The target was a DUF3316 domain-containing protein from Photobacterium.

Target sequence: MNKLLVALTTLLISCSTFAFSWDSKQENINLTAGVSDSREGAYQLGRQFASNIEQSSPKKLKRTLGIYEYGLKTNSIQIDDSQIEVDEFSTAQGDVKYRAVVNVGYSYDIREANNR

Starting antibody Fv, with VH and VL each numbered sequentially: VH: EVQLQQSGPELVQPGASVKISCKTSGYKFTRYSIHWVKQSHGKSLEWIGGIGPLFGFTSYKQSFKDKATLTVDKSSSTAYMELNSLTSEDSAVYYCATRYRGYWGQGTLVTVSA VL: DILLTQSPAILSVSPGERVSFSCRASQSVDDELHWFQQRINGSPRLLIEYATSLASGIPSRFSGSGSGTDFTLTINSVESEDIADYYCQQIDDILLTFGSGTKLEIK

A model of the two together, with the target as the first chain:
């Protein structure tokens, strides 16, 4: 009786619930939104690009952000912030252009702590 | 837990405007865009528009472009929809919802009296 | 705009029966389709996300299938609490759309 009770208690302890560990990852990426002939035009391209990212599904975000982690919880992908930078540059012909770059801060969860 | 809490019912006269609030909690406000849905009595769900929380860019169903104005207040984690020039056809329950993960507000009844 | 056509408009079944709801999209939405339940006087409740994934807290008698243009929601054994309207929604396009809904009635 006591050995059976100890075995049942040990089995119950051994069968205790699994606790799934989630690692949260935070990343930044620079994405080119486009090129314009004007600084304000470049900022508008950046805002449109950032708006499209905000409204993208997690599946599309995974692709756009280039997230290829095994054990990724795709629905955990979230946008934390974004900034629009406009870089002025000249072509070989001497035309001044403006490149919109969106820096996207994002986060996501990975199923296990030791997943790399 | 994620909650979308909408402002209470509105009884308004034709031609007036109403502004419905949708206060979010339980998640980072910037994570999901907010969209708004109309449901007239006994009718199906009709999408009105959506708004991104970072830059406030909006998208609208064409029929609502001149009817609805969507805004956000990031500091209070609150989204708003303003309906203008109300008529009896605007009487409905209006929902806010996250674009993803399916979180919905409780609905706001708007009644436009004749 | 992507049109979602739900059929039939009304399903009437006995408790314990298997029932299926159809949603057809006017163009491919890949797997970007959700199913919602709305009980009388309630807010919509997510049942199935991304065509096939059971949402948290939803009973396993619910399942979803399909991709592209043809989607099916299935209740394996209908219970009285399942009396509701059922909607599909596509999230592939920035302009979201809903199907017109299917009303489930229990005999």
């Amino acid at each position: 009786m006591n050995k059976l009770l100890v075995a049942l208690t040990t089995l119950l302890i051994s069968c205790s619930t699994f606790a799934f560990s989630w690692d949260s990852k935070q990343e930044n990426i620079n994405l080119t939104a486009g090129v314009s002939d004007s600084r304000e035009g470049a900022y508008q391209l950046g805002r449109q690009f950032a708006s499209n990212i905000e409204q993208s599904s997690p599946k599309k975000l995974k692709r756009t952000l280039g997230i290829y982690e095994y054990g990724l919880k795709t629905n955990s992908i979230q946008i934390d912030d974004s900034q629009i930078e406009v870089d002025e540059f000249s072509t070989a012909q001497g035309d001044v252009k403006y490149r919109a770059v969106v820096n996207v801060g994002y986060s996501y969860d990975i199923r296990e702590a030791n997943n790399r | 837990e994620v909650q979308l809490q909408q402002s209470g019912p509105e009884l308004v006269q034709p031609g007036a405007s109403v502004k419905i609030s949708c206060k979010t909690s339980g998640y980072k406000f910037t994570r999901y865009s907010i969209h708004w849905v109309k449901q007239s009595h006994g009718k199906s769900l009709e999408w009105i528009g959506g708004i991104g929380p970072l830059f406030g860019f909006t998208s609208y169903k064409q029929s609502f472009k001149d009817k609805a104005t969507l805004t956000v207040d990031k500091s209070s984690s609150t989204a708003y929809m303003e309906l203008n020039s109300l008529t009896s056809e605007d009487s409905a329950v209006y929902y806010c919802a996250t674009r993803y993960r399916g979180y919905w507000g409780q609905g706001t009844l708007v009644t436009v009296s004749a | 705009d992507i049109l979602l056509t739900q059929s039939p408009a009304i399903l009437s079944v006995s408790p314990g029966e298997r029932v299926s709801f159809s949603c057809r999209a006017s163009q491919s939405v890949d797997d970007e389709l959700h199913w919602f339940q709305q009980r009388i006087n309630g807010s919509p409740r997510l049942l199935i996300e991304y065509a096939t994934s059971l949402a948290s807290g939803i009973p396993s008698r619910f399942s979803g299938s399909g991709s592209g243009t043809d989607f099916t929601l299935t209740i394996n054994s209908v219970e009285s609490e399942d009396i509701a309207d059922y909607y599909c929604q596509q999230i592939d396009d920035i302009l979201l759309t809903f199907g017109s809904g299917t009303k489930l009635e229990i005999k």

All structures and binding changes came from computational prediction, not laboratory measurement.

The first variant, VH Ser33→Arg, was a predicted regression from the starting design, which served as the template. This CDR-H1 serine lay just within reach of target Glu54 and Gln55. Arginine might have paired with the glutamate, but the complex could not be modelled reliably, perhaps for lack of room.

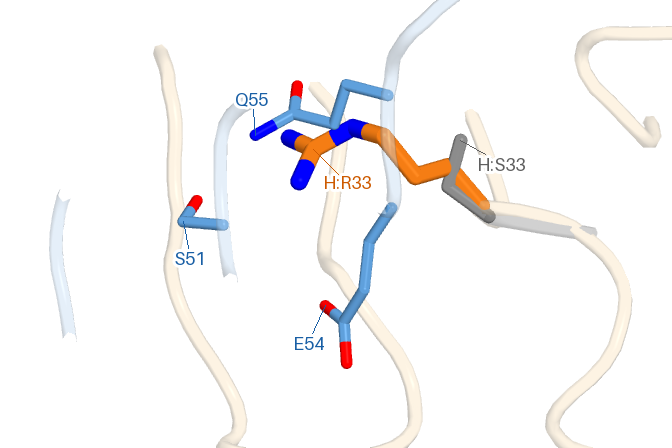
VH Ser33→Arg overlaid on the template's pose, with the old side chain gray, the new one orange, and target Ser51, Glu54 and Gln55 blue. Throughout, dashed lines are the polar contacts of just the one model drawn; some don't hold up in repeat predictions, and the text doesn't count them.

Given VH Ser33→His, the variant was expected to fall short of the template in binding. Again no dependable pose emerged. Two chemically different, larger replacements had now fared poorly, suggesting that the space beside target Glu54 and Gln55 suited a small residue.

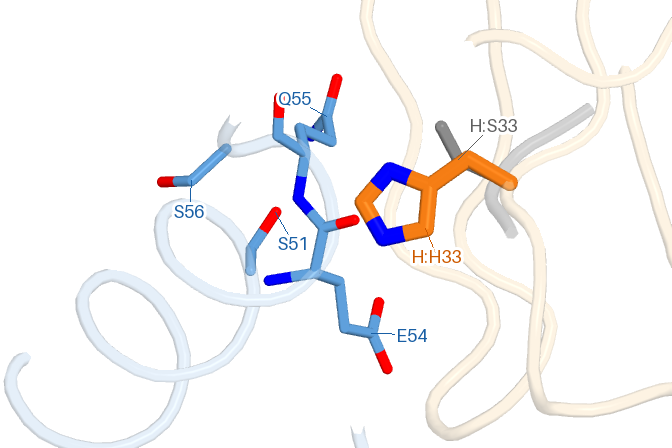
VH Ser33→His overlaid on the template's pose, with target Ser51, Glu54, Gln55 and Ser56.

VH Pro53→Thr seemed to help predicted binding and entered the template. The CDR-H2 proline had rested against target Glu54, whereas threonine made no lasting contact, and the salt bridge from VH Lys28 to target Asp80 disappeared. VH Arg99 moved its hydrogen bond from the backbone of target Gln55 to the side chain. These contacts did not readily explain the gain; removing proline's constraint may have let the loop settle better.

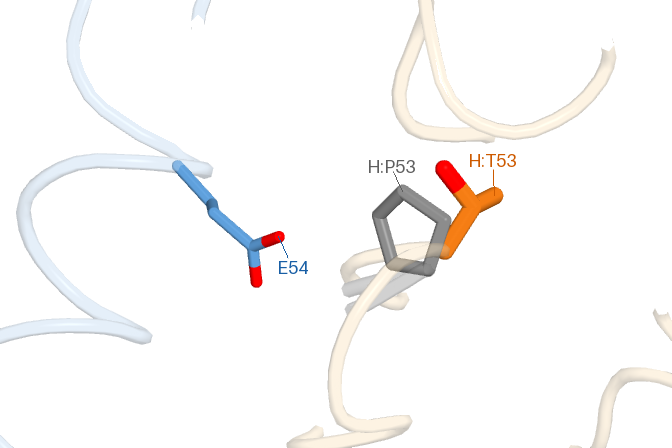
VH Pro53→Thr beside target Glu54.

VH Gly50→Asp was a step back from the template in computed binding. Both residues only grazed target Gln55 from CDR-H2, but that glutamine lost its hydrogen bond with VH Arg99 and its packing with VH Tyr100. The added carboxylate may have disturbed these neighbors without finding a partner on the target.

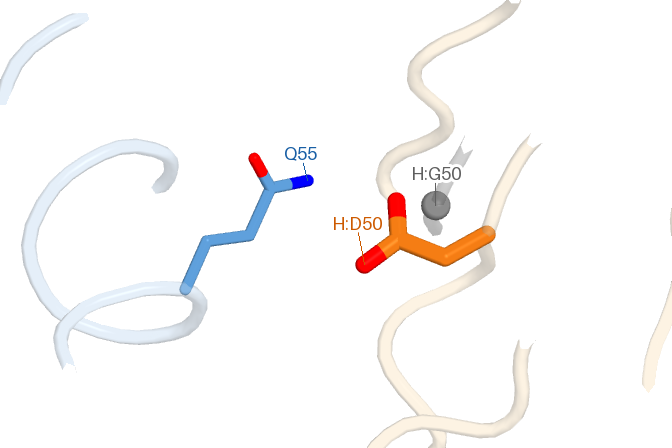
VH Gly50→Asp beside target Gln55.

With VH Arg31→Tyr + VH Tyr100→Phe, the variant was expected to bind about as well as the template, which stayed unchanged. In CDR-H1, tyrosine kept arginine's packing against target Gln78 but not its hydrogen bond. In CDR-H3, phenylalanine still covered target Gln55 through Pro58, giving up hydrogen bonds to the backbone there. A new salt bridge between VL Glu32 and target Lys60 may have offset these losses.

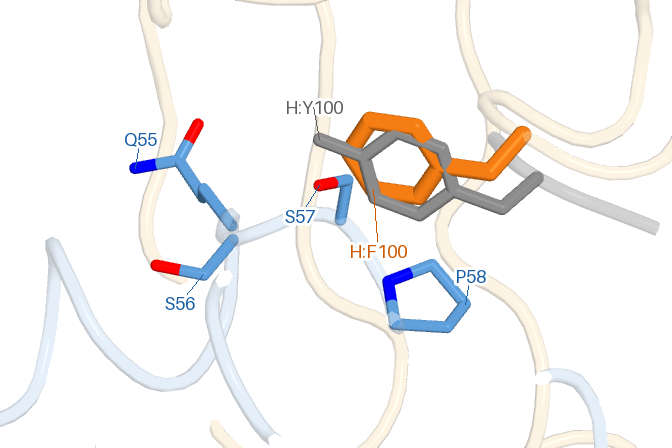
VH Tyr100→Phe with target Gln55, Ser56, Ser57 and Pro58.

VH Arg31→Tyr + VH Arg101→His appeared to improve modelled binding, and both mutations were carried forward. Tyrosine again lay against target Gln78 without the hydrogen bond. The CDR-H3 histidine preserved arginine's bond to the backbone of target Asn75 and also packed against that residue. A compact ring plausibly fitted better there, though this variant alone could not apportion the credit.

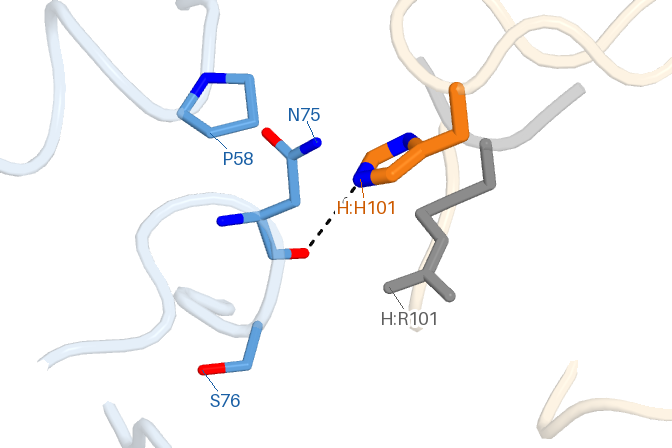
VH Arg101→His with target Pro58, Asn75 and Ser76.

VH Leu54→Pro + VH Tyr100→Arg brought a large predicted regression from the template. Leucine had reached Ile79 and Asp80 on a target strand while its backbone hydrogen-bonded to target Glu54; proline, which has no amide hydrogen, merely leaned on that glutamate. Arginine bonded to the backbone of target Ile77 but kept only Pro58 from the target patch tyrosine had covered. The pose shifted, and either mutation could have been responsible.

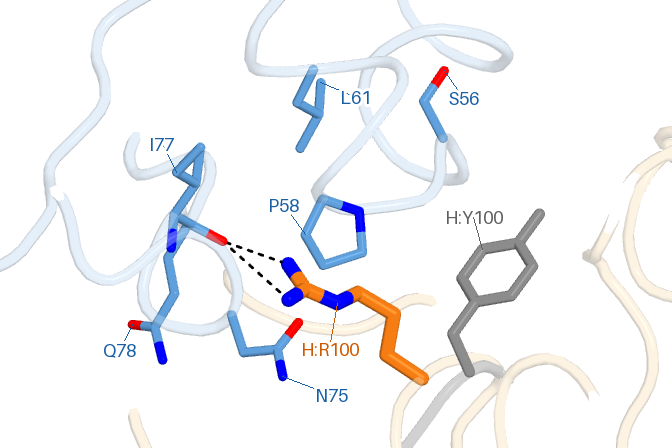
VH Tyr100→Arg, with the template overlaid on the new pose, near target Ser56, Pro58, Leu61, Asn75, Ile77 and Gln78.

Given VH Gly52→Val + VH Phe57→Thr, binding was expected to fall far below the template's. Glycine had sat at the edge of target Glu54, and phenylalanine had lain along Ala50, Ser51 and Glu54 of the same helix. The variant could not be placed with confidence, so crowding by valine and loss of the aromatic surface remained only possible explanations.

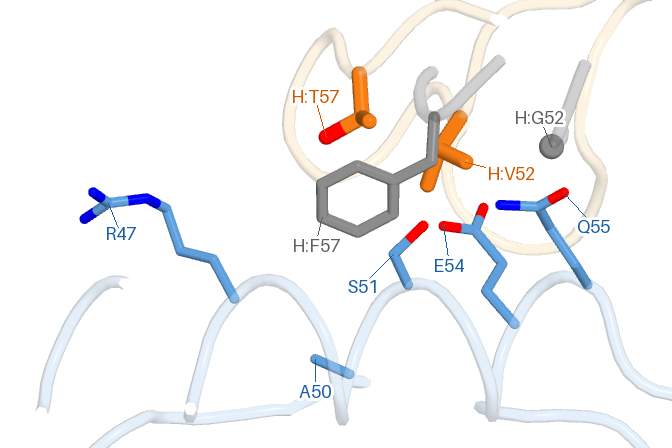
VH Gly52→Val + VH Phe57→Thr with target Arg47, Ala50, Ser51, Glu54 and Gln55.

VH Tyr31→Ser + VL Ile94→Thr seemed to hurt predicted binding badly. Serine still met target Gln78, but the CDR-L3 threonine lost isoleucine's packing against target Asn52 and only brushed Gln55. The binder shifted, and VH Leu54 left target Ile79 and Asp80. Both mutations removed nonpolar surface that may have steadied the pose.

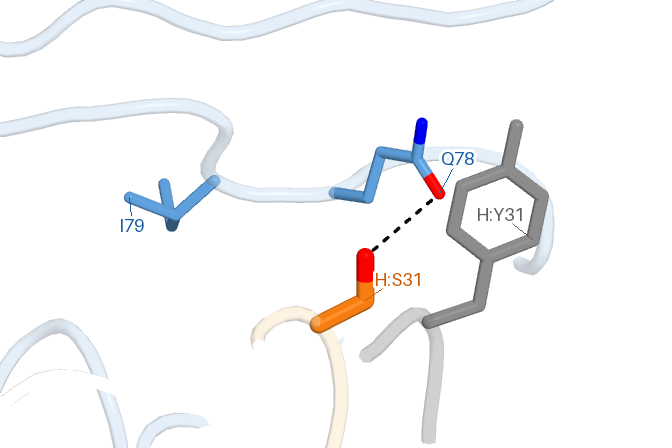
VH Tyr31→Ser with target Gln78 and Ile79.

VH Gly52→Arg + VH Phe55→Leu marked a steep drop from the template in computed binding. Phenylalanine had spanned target Glu54 on the helix and Asp81 and Ser82 on the strand, and the variant had no reliable pose. Leucine may have been too small for that span, or arginine too bulky for the glycine's place. Neither was tested alone.

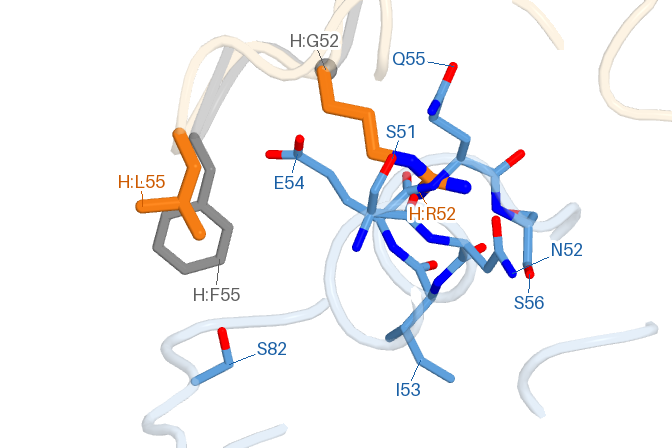
VH Gly52→Arg + VH Phe55→Leu overlaid on the template's pose, with target Ser51 through Ser56 and Ser82.

With VH Tyr31→Lys + VH Tyr100→Gly, the variant was expected to bind far less well than the template. Lysine maintained contact with target Gln78, but glycine had no side chain to cover target Gln55 through Pro58. The flanking VH Arg99 and VH His101 also lost their hydrogen bonds to the target. The missing ring seemed the likelier cause, although lysine could have contributed.

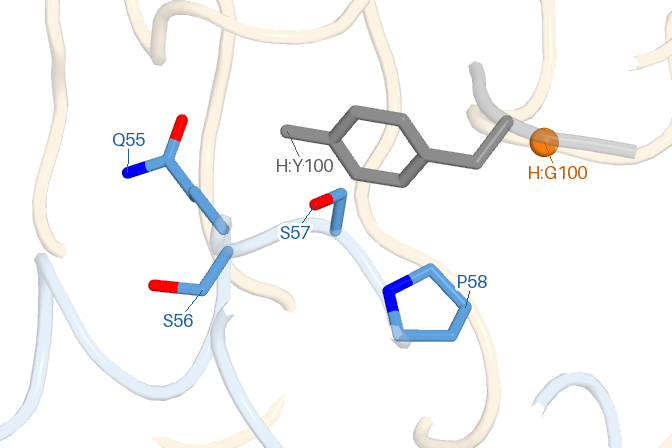
VH Tyr100→Gly with target Gln55, Ser56, Ser57 and Pro58.

VH Leu54→Ile appeared to weaken modelled binding greatly. The backbone hydrogen bond to target Glu54 survived, but packing moved from target Ile79 and Asp80 to Glu54 and Asp81, both of which VH Phe55 stopped packing against. Isoleucine branches closer to the backbone than leucine, and that difference in shape apparently sufficed to rearrange the CDR-H2 contacts.

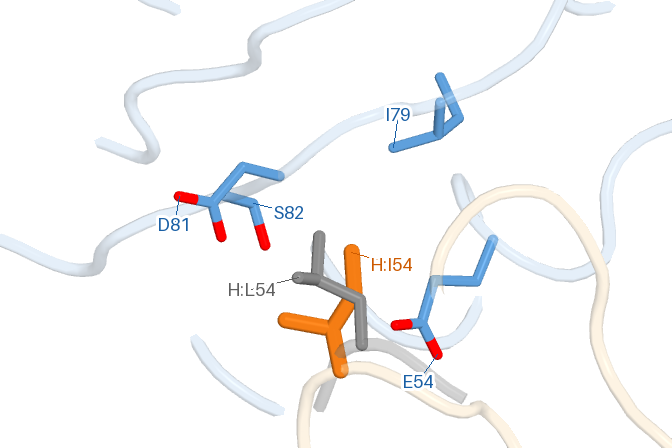
VH Leu54→Ile, with the template overlaid on the new pose, near target Glu54, Ile79, Asp81 and Ser82.

VH Tyr100→Phe on its own was a predicted improvement on the template and was kept. The ring still covered target Gln55 through Pro58 without the hydrogen bond to the Gln55 backbone, while VL Glu32 gained one to the backbone of target Lys60. The ring therefore seemed to matter more than the hydroxyl. This mutation had earlier been part of a neutral pair, but with arginine still next door at VH 101.

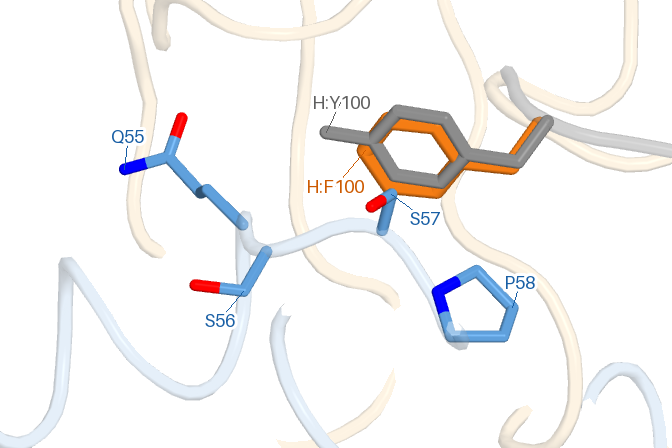
VH Tyr100→Phe against target Gln55, Ser56, Ser57 and Pro58.

Given VH Gly56→Ile + VH His101→Arg, the variant was expected to trail the template in binding by a wide margin. Glycine had skimmed target Glu54, while isoleucine found no stable contact, and neighboring VH Phe55 and VH Phe57 both lost packing. Arginine scarcely reached target Asn75, forfeiting histidine's hydrogen bond and packing. Both loops may have fitted less well.

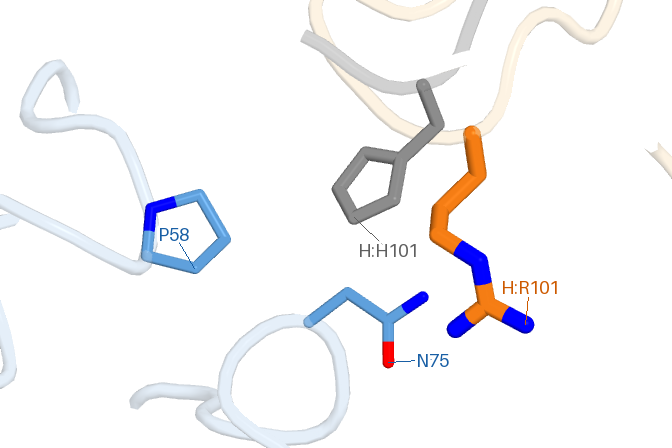
VH His101→Arg with target Pro58 and Asn75.

VL Ile94→Leu seemed to harm predicted binding severely. In this template isoleucine touched both target Asn52 and Gln55; leucine kept only Gln55. Across the interface, VH Tyr31 gained contacts with target Asp80, but VH Leu54, Phe55 and Phe57 each lost an interaction. Since leucine is similarly hydrophobic, isoleucine's shape probably mattered.

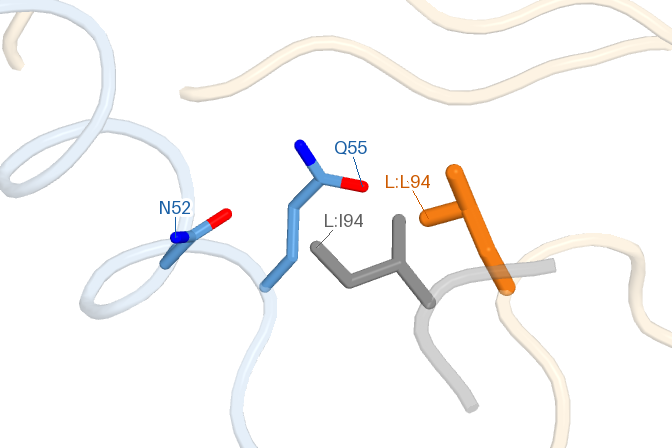
VL Ile94→Leu with target Asn52 and Gln55.

The best design carried VH Arg31→Tyr + VH Pro53→Thr + VH Tyr100→Phe + VH Arg101→His. It was predicted to bind far better than the starting design, with moderate confidence in the modelled interface.

Final sequence: VH: EVQLQQSGPELVQPGASVKISCKTSGYKFTYYSIHWVKQSHGKSLEWIGGIGTLFGFTSYKQSFKDKATLTVDKSSSTAYMELNSLTSEDSAVYYCATRFHGYWGQGTLVTVSA VL: DILLTQSPAILSVSPGERVSFSCRASQSVDDELHWFQQRINGSPRLLIEYATSLASGIPSRFSGSGSGTDFTLTINSVESEDIADYYCQQIDDILLTFGSGTKLEIK

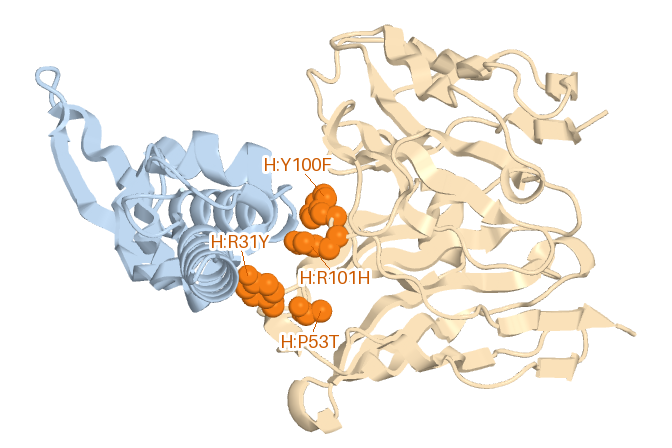
The final complex, with the target pale blue, the binder pale orange and the side chains that differ from the start as orange spheres.

The predictions favored a binder that surrounded target Glu54 through Pro58 with aromatic rings: VH Phe57 along the helix, VH Phe55 between helix and strand, and VH Phe100 over the short serine loop. They also favored precise aliphatic shapes, with leucine at VH 54 against target Ile79 and Asp80, and isoleucine at VL 94 against target Asn52 and Gln55. Threonine was preferred to proline at VH 53. Histidine seemed preferable to arginine at VH 101, beside target Asn75, since that alone separated the best design from the neutral double variant. VH Tyr31 contacted target Ser76 and Gln78, but its own benefit was never isolated.

Polar contacts completed the model, though their importance went untested. VH Ser59 and Arg99 hydrogen-bonded to target Gln55, and VL Glu49 and Tyr50 to target Asn75. The acidic VL Asp30, Asp31, Glu32 and Asp92 paired with the target's basic Lys59, Lys60 and Arg63.

The predictions argued against bulk at VH 33, aspartate at VH 50, and exchanging leucine and isoleucine at VH 54 or VL 94. Less certainly, because the evidence came from paired mutations, they favored keeping the glycines at VH 52 and 56 and the aromatic rings at VH 55, 57 and 100.